The target was a zinc ribbon domain-containing protein from an Acidobacteriota bacterium.

Target sequence: MRSAGVENRCPVCQARFRGARICSRCGADLEPLMLLAVKAWQLRQAARQALEAGNVERALGFAIEAQGIQGTDGGEALRLLGAWLKTVCGSSSCCSSPR

Starting minibinder sequence: DEIEIELLIYRNEDGNWILKVTIRKDNGEVLYTITFETESKSKSEIIKEIAIKILDVMDYLIKNNGPEAVIEFLKALTEIADTIKEIIN

Computed backbone of the complex, before any changes:
Amino acid sequence: MRSAGVENRCPVCQARFRGARICSRCGADLEPLMLLAVKAWQLRQAARQALEAGNVERALGFAIEAQGIQGTDGGEALRLLGAWLKTVCGSSSCCSSPR
Amino acid sequence: DEIEIELLIYRNEDGNWILKVTIRKDNGEVLYTITFETESKSKSEIIKEIAIKILDVMDYLIKNNGPEAVIEFLKALTEIADTIKEIIN
């Protein structure tokens, strides 16, 4: 989860901007990137929810997908935690969902 | 500032397993601590509670120390993974 108060920056040229879908400096259409960022965020939240429910396999799958869309430090931590929990549970079904 | 992440895993007097995570400054000041105990919990409850507690530590570390601290924490957890497997089983 990103810190509150961080200004939006163009992911192409790093210029600061507000309220613009098109970066005024480099002309990039940022809506597709913003939509992908939202999707990746949703996947990270799903991974957290799965972990809280004990569903390690689902959590790992969600975290892997999120990192494929947008690699973030928080998403990498979720992926590593999921992988670690699989190791702790063993290779069998001990990571099934809770009742 | 630089921090130390300490993991302690031991059995208490009642025979229950304790996992304690303590985050300290170099001067010894405790910044954050959590404790998990296995007292009468099923395997699935232990897994779920461990995951929740670890998420809490990760959230603290990301907010206060950045992502590299999380990686160090997960490395430390991996070093005790065999003991954690014994606790779960």

All structures and binding outcomes reported here were computed, and none was measured.

## Mutant 1

The edit p.Ile52Lys replaced an isoleucine in the binder's first helix that lay against target Glu52. The variant's predicted binding far outperformed the starting design's, and it became the working design. Lys52 kept the contact, probably suiting the acidic neighbour better than a hydrocarbon did. Binder Lys43 also gained a hydrogen bond to the backbone of target Cys89, and binder Ile71 reached target Glu76 and Ala77.

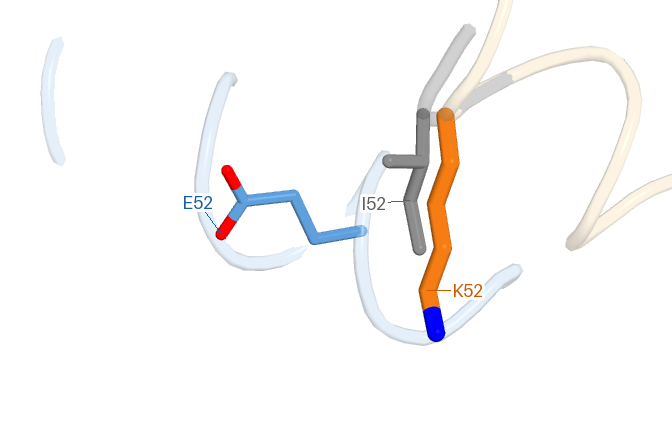
The edit p.Ile52Lys beside target Glu52, with the old side chain gray, the new one orange and the target blue. Each close-up shows one of several predicted models, with close polar atoms joined by dashes; the discussion ignores those that don't recur across predictions.

## Mutant 2

The edits p.Ile50Val and p.Ile84His changed first- and second-helix residues that both touched target Trp84, with Ile84 also meeting target Val88. Together they made predicted binding much weaker. Val50 kept its contact, but His84 had no lasting partner, and binder Lys85 and Ile88 left target Val88. Polar histidine may have suited this hydrophobic patch poorly.

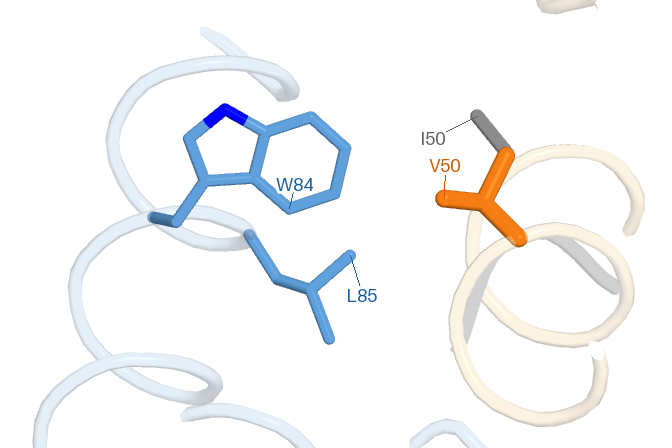
The edit p.Ile50Val near target Trp84 and Leu85.

## Mutant 3

The edits p.Pro67Ile and p.Leu77Phe lay in the second helix, where Pro67 touched target Asp73 and Leu77 met target Trp84 through packing and a backbone hydrogen bond. With both in place, modelled binding fell sharply. The new residues kept those contacts, which left the decline largely unexplained, although binder Lys43 lost its hydrogen bond.

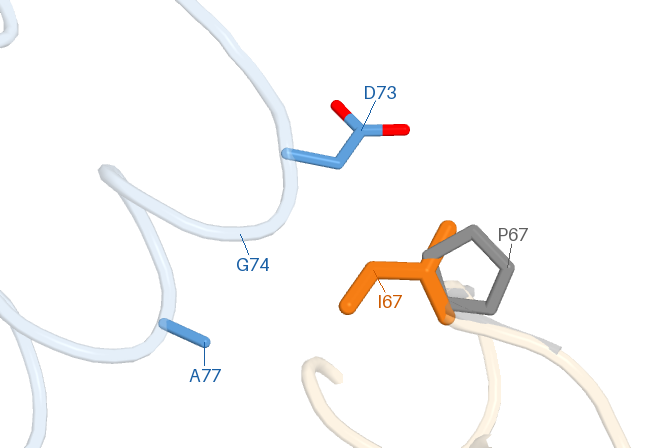
The edit p.Pro67Ile near target Asp73, Gly74 and Ala77.

## Mutant 4

The edits p.Ile54Arg and p.Pro67Lys replaced a first-helix residue nestled against target Leu81 and Trp84, and the proline beside target Asp73. Predicted affinity came out far behind the working design's. The complex could not be modelled reliably. Burying arginine's charge among hydrophobic residues was a plausible cause, though the edits were not separated.

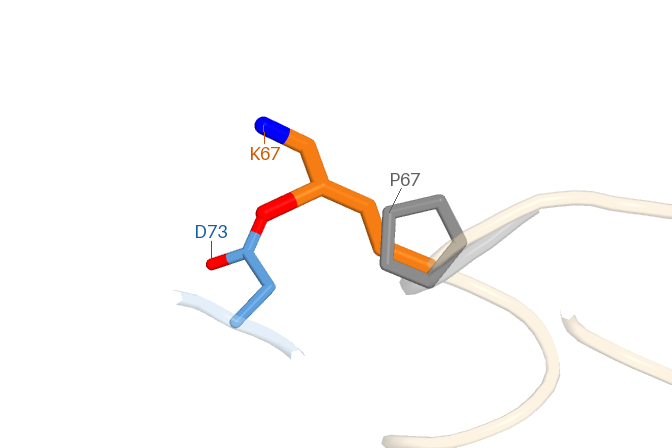
The edit p.Pro67Lys near target Asp73.

## Mutant 5

The edits p.Ile50Asn and p.Asp59Glu altered first-helix residues that touched target Trp84 and formed a salt bridge with target Arg48, respectively. The variant's computed binding greatly underperformed the working design's. No dependable arrangement emerged. Either lost hydrophobic cover for the tryptophan or a longer acidic side chain could have contributed.

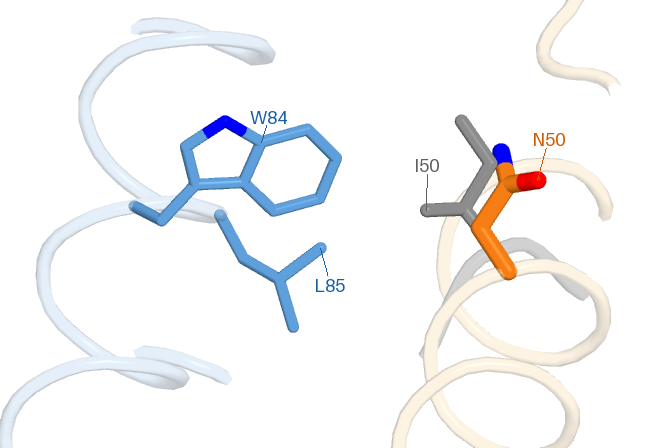
The edit p.Ile50Asn near target Trp84 and Leu85.

## Mutant 6

The edit p.Val70Ile enlarged a second-helix residue that only grazed target Ala77. It made predicted binding much weaker. Ile70 brushed target Leu80 instead, while binder Lys43 lost its hydrogen bond, binder Lys48 left target Gly54, and binder Ile50 left target Trp84. These distant losses suggested that the extra bulk had shifted the helices.

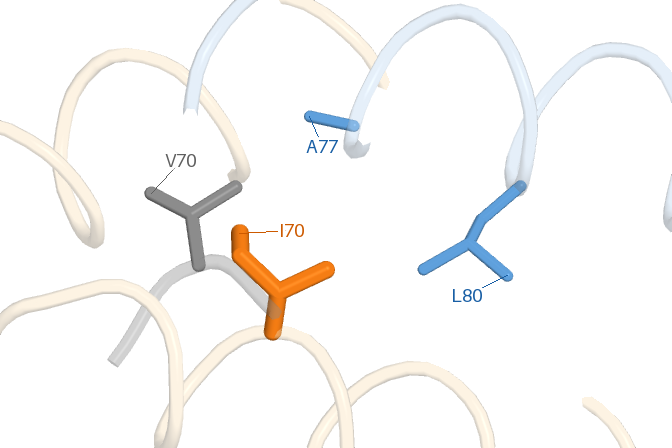
The edit p.Val70Ile near target Ala77 and Leu80.

## Mutant 7

The edits p.Leu55Phe and p.Met58Ala lay in the first helix, where Leu55 contacted target Arg48, Leu51 and Leu81, and Met58 contacted target Ala77 and Leu81. With these in place, predicted binding fell steeply. The binder's placement became uncertain. Crowding by the ring, a cavity left by alanine, or both may have spoiled the fit around target Leu81.

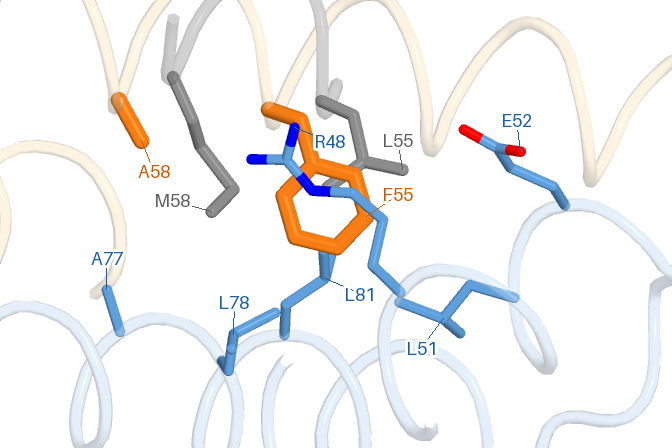
The edits p.Leu55Phe and p.Met58Ala near target Arg48, Leu51, Ala77 and Leu81.

## Mutant 8

The edits p.Thr33Ile and p.Ile71Phe changed a third-strand residue outside the interface and a second-helix residue touching target Glu76, Ala77 and Leu80. Predicted affinity came out ahead, and this mutant became the working design. Ile33 remained outside the interface, whereas Phe71 kept the earlier contacts and added target Asp73. The broad ring probably covered this helical surface more fully, but neither edit was tested alone.

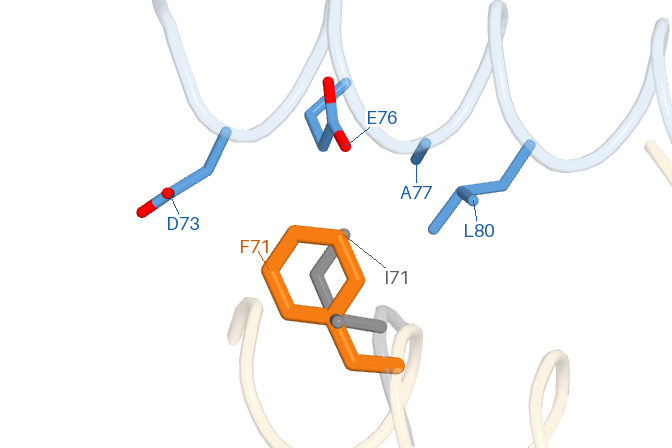
The edit p.Ile71Phe near target Asp73, Glu76, Ala77 and Leu80.

## Mutant 9

The edits p.Lys48Arg and p.Pro67Ser replaced a first-helix lysine against target Ala53 and Gly54, and the proline against target Asp73. The variant's modelled binding paralleled the working design's, which was retained. Binder Arg48 additionally reached target Glu52, and Ser67 hydrogen-bonded to target Asp73. The cost of displacing water may have offset these polar gains.

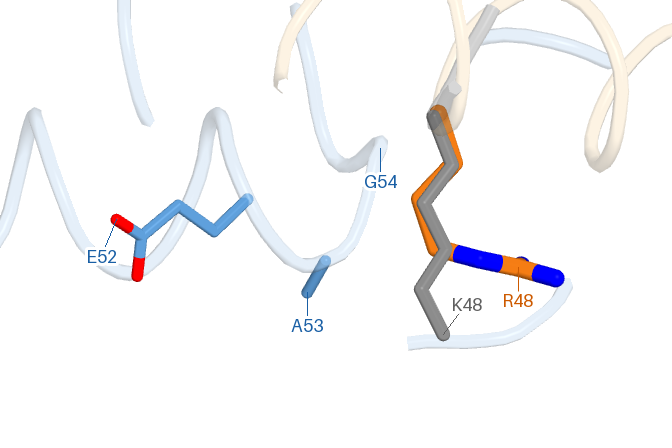
The edit p.Lys48Arg near target Glu52, Ala53 and Gly54.

## Mutant 10

The edits p.Leu77Thr and p.Ile88Leu changed second-helix residues that met target Trp84 and Val88, respectively. They made predicted binding far weaker. Thr77 added a hydrogen bond to Trp84, which binder Thr78 now also touched, but Leu88 only skimmed Val88, and binder Leu74 left target Leu80. The new bond apparently did not compensate for looser hydrophobic packing.

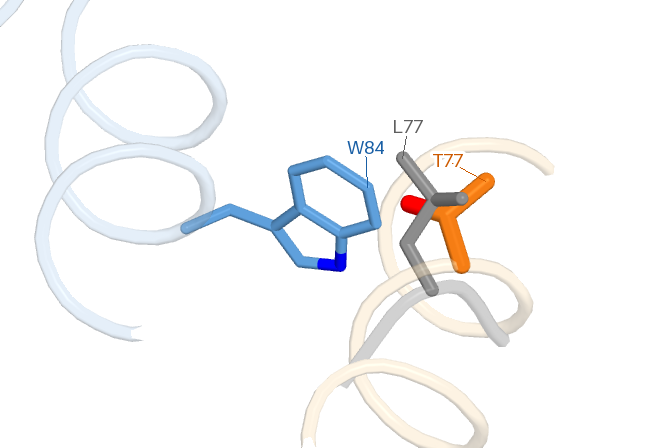
The edit p.Leu77Thr beside target Trp84.

## Mutant 11

The edit p.Lys48Arg was made alone, at the lysine touching target Ala53 and Gly54. With it in place, computed binding stayed level, and the edit was not adopted. Arginine made the same contacts, suggesting that either long, basic side chain served here.

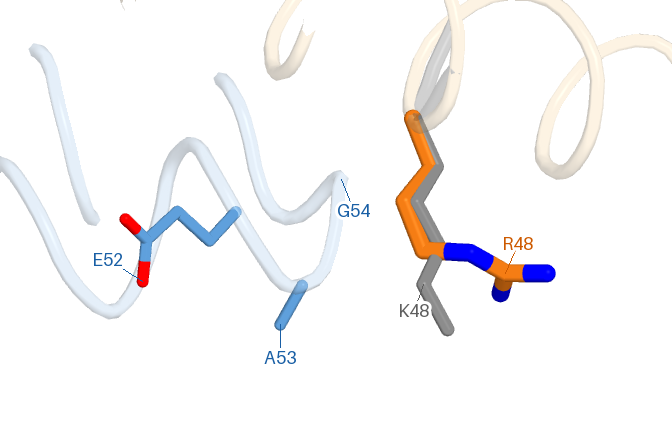
The edit p.Lys48Arg near target Glu52, Ala53 and Gly54.

## Mutant 12

The edits p.Asn12Asp and p.Asp26Gly lay in the first strand and a loop, neither in lasting contact with the target. Predicted affinity came out even with the working design's, and neither was kept. Both new residues stayed outside the interface, which probably explained the tolerance.

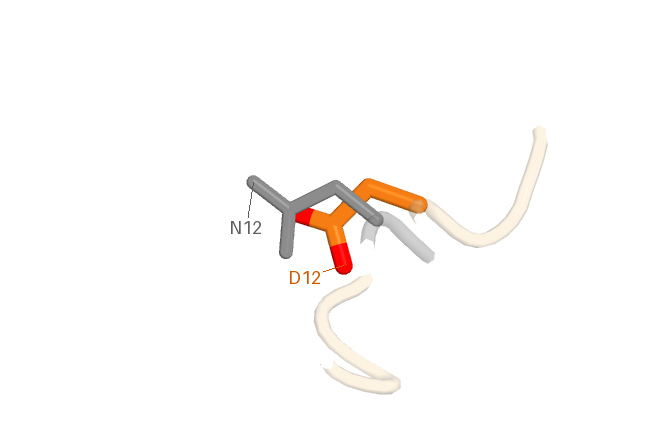
The edit p.Asn12Asp, with no target residue close enough to draw.

## Mutant 13

The edit p.Glu49Asp shortened a first-helix residue with no persistent target partner. The variant's predicted binding matched that of the working design, which stood. Asp49 preserved the charge and likewise found no partner, so the interface was presumably undisturbed.

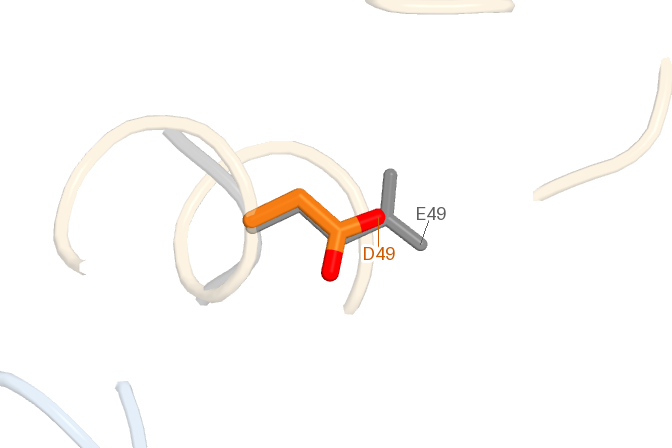
The edit p.Glu49Asp, with no target residue in range.

## Mutant 14

The edits p.Lys48Ser and p.Leu55Tyr replaced the lysine beside target Ala53 and Gly54, and the leucine against target Arg48, Leu51 and Leu81. They made modelled binding much weaker. Ser48 hydrogen-bonded to the backbone of target Glu52, while Tyr55 kept target Arg48 but exchanged both leucines for target Leu78. The binder's Asp59 salt bridge and Lys43 hydrogen bond disappeared. As in mutant 7, an aromatic ring may have been too bulky at position 55.

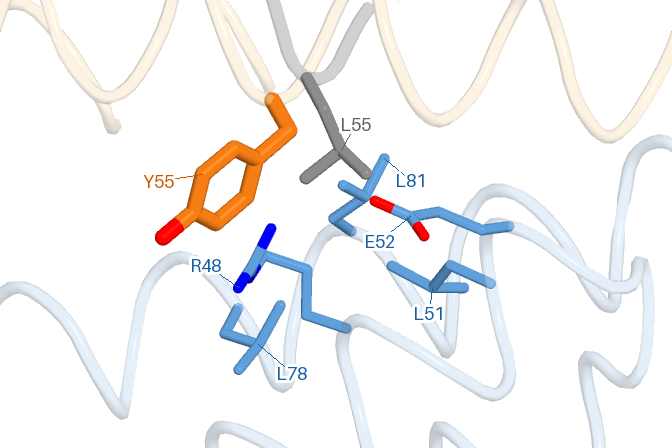
The edit p.Leu55Tyr near target Arg48, Leu51, Leu78 and Leu81.

## Mutant 15

The edit p.Thr35Ile changed a third-strand residue that did not engage the target. With it in place, predicted binding stayed level, and it was not carried forward. Ile35 also lay outside the interface, where added hydrophobicity presumably offered little.

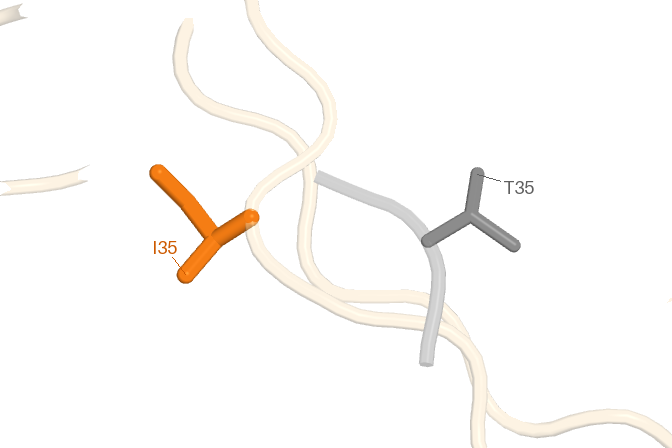
The edit p.Thr35Ile, with the old binder overlaid on the new pose and no target residue nearby.

## Mutant 16

The edits p.Ile54Val and p.Phe71Gln replaced the isoleucine against target Leu81 and Trp84, and the ring spanning target Asp73, Glu76, Ala77 and Leu80. Computed affinity came out far behind the working design's. Val54 lost Trp84, and Gln71 merely brushed Glu76 and Leu80. Binder Lys52 and Leu74 also lost contacts, although binder Val70 settled against target Ala77. Reduced hydrophobic coverage was the likely cause.

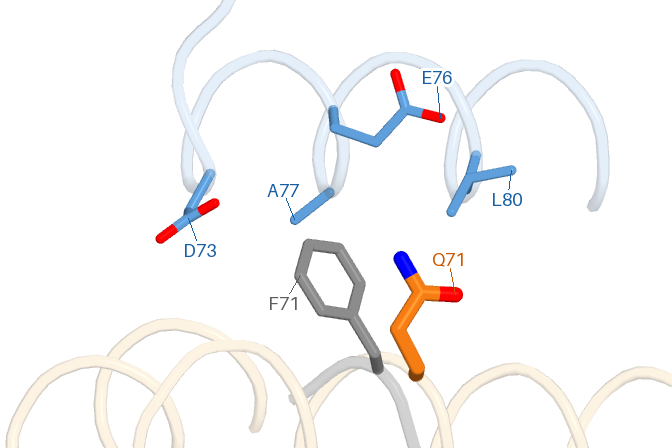
The edit p.Phe71Gln near target Asp73, Glu76, Ala77 and Leu80.

## Mutant 17

The edits p.Asp59Glu and p.Phe71Leu altered the salt-bridge partner of target Arg48 and the ring lying between target Asp73 and Leu80. The variant's predicted binding greatly underperformed the working design's. Glu59 kept the bridge, but Leu71 only grazed Leu80. Binder Leu55, Ile62 and Leu74 gained contacts while Lys43, Ile50 and Lys52 lost some, suggesting that the binder had resettled without the ring.

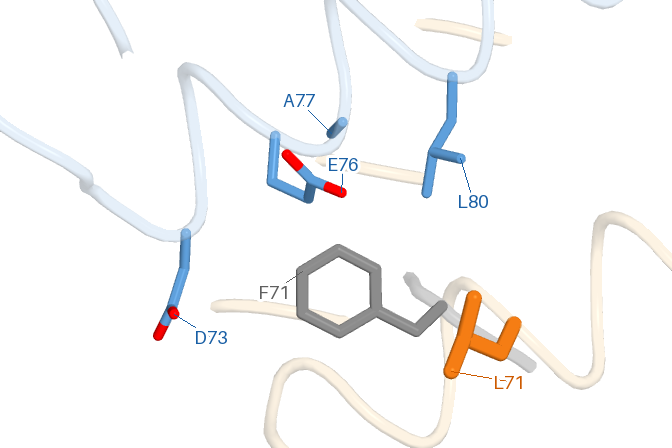
The edit p.Phe71Leu near target Asp73, Glu76, Ala77 and Leu80.

## Mutant 18

The edits p.Lys52Arg and p.Phe71Lys replaced the lysine against target Glu52 and the ring beside target Asp73 and Glu76. They made predicted binding far weaker. Arg52 had no lasting partner, Lys71 scarcely reached target Leu80, and binder Lys43, Leu55 and Leu74 lost contacts. Positive charge apparently could not replace the ring's packing, even near acidic residues, though the arginine may have contributed.

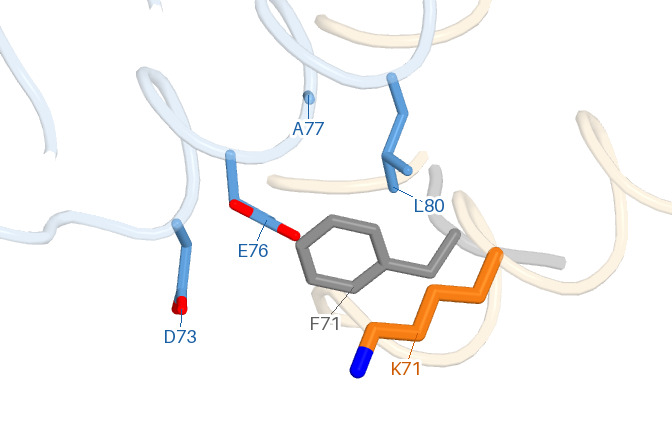
The edit p.Phe71Lys near target Asp73, Glu76, Ala77 and Leu80.

## Mutant 19

The edits p.Ile47Met and p.Phe71Gly changed a first-helix residue against target Leu85 and Cys89, and the ring covering target Asp73, Glu76, Ala77 and Leu80. With both in place, modelled binding fell sharply. Met47 moved to target Gly54 and Val56, and Gly71 made no lasting contact. Binder Lys48, Ile62 and Ile88 gained contacts, while Lys43, Ile50 and Leu74 lost some. Both edits probably vacated useful packing sites, and glycine may also have destabilised the helix.

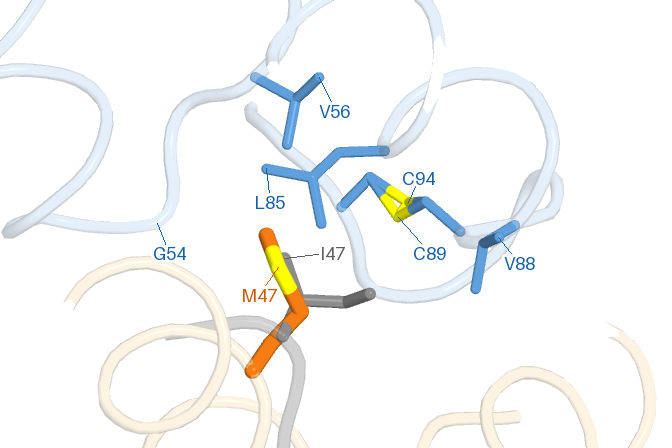
The edit p.Ile47Met near target Gly54, Val56, Leu85 and Cys89.

## Final design and target preferences

The best design was mutant 8, carrying p.Thr33Ile, p.Ile52Lys and p.Ile71Phe. Its interface was modelled with confidence, and its predicted binding far exceeded the starting design's.

Final sequence: DEIEIELLIYRNEDGNWILKVTIRKDNGEVLYIITFETESKSKSEIIKEIAKKILDVMDYLIKNNGPEAVFEFLKALTEIADTIKEIIN

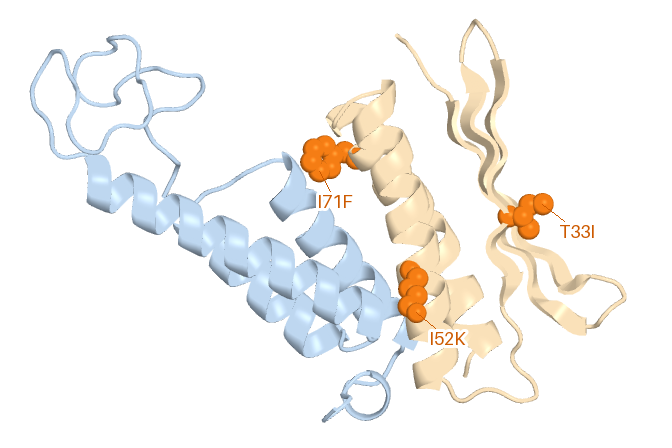
The final complex, with the target pale blue, the binder pale orange and the changed side chains as orange spheres.

The predictions favored two binder helices fitted closely to the target's hydrophobic surface at Ala77, Leu80, Leu81, Trp84, Leu85 and Val88. Aliphatic side chains at binder positions 47, 50, 54, 55, 74, 77, 84 and 88 supplied the packing, together with Met58. Phenylalanine was preferred at binder position 71, where every mutant that replaced it fared much worse, though each carried a second edit.

Around this core, the predictions favored binder Lys52 beside target Glu52, the only gain traced to a single edit. The best model also paired binder Asp59 with target Arg48, and binder Lys43 and Ser44 with the backbones of target Cys89 and Cys94. Binder position 48 accepted lysine or arginine, position 67 appeared to tolerate serine, and edits confined to non-contacting residues changed little.

The predictions disfavored extra bulk at binder position 70. On the less certain evidence of paired edits, they also disfavored aromatic rings at position 55 and smaller, polar or charged replacements in the hydrophobic core, even when these brought a new hydrogen bond.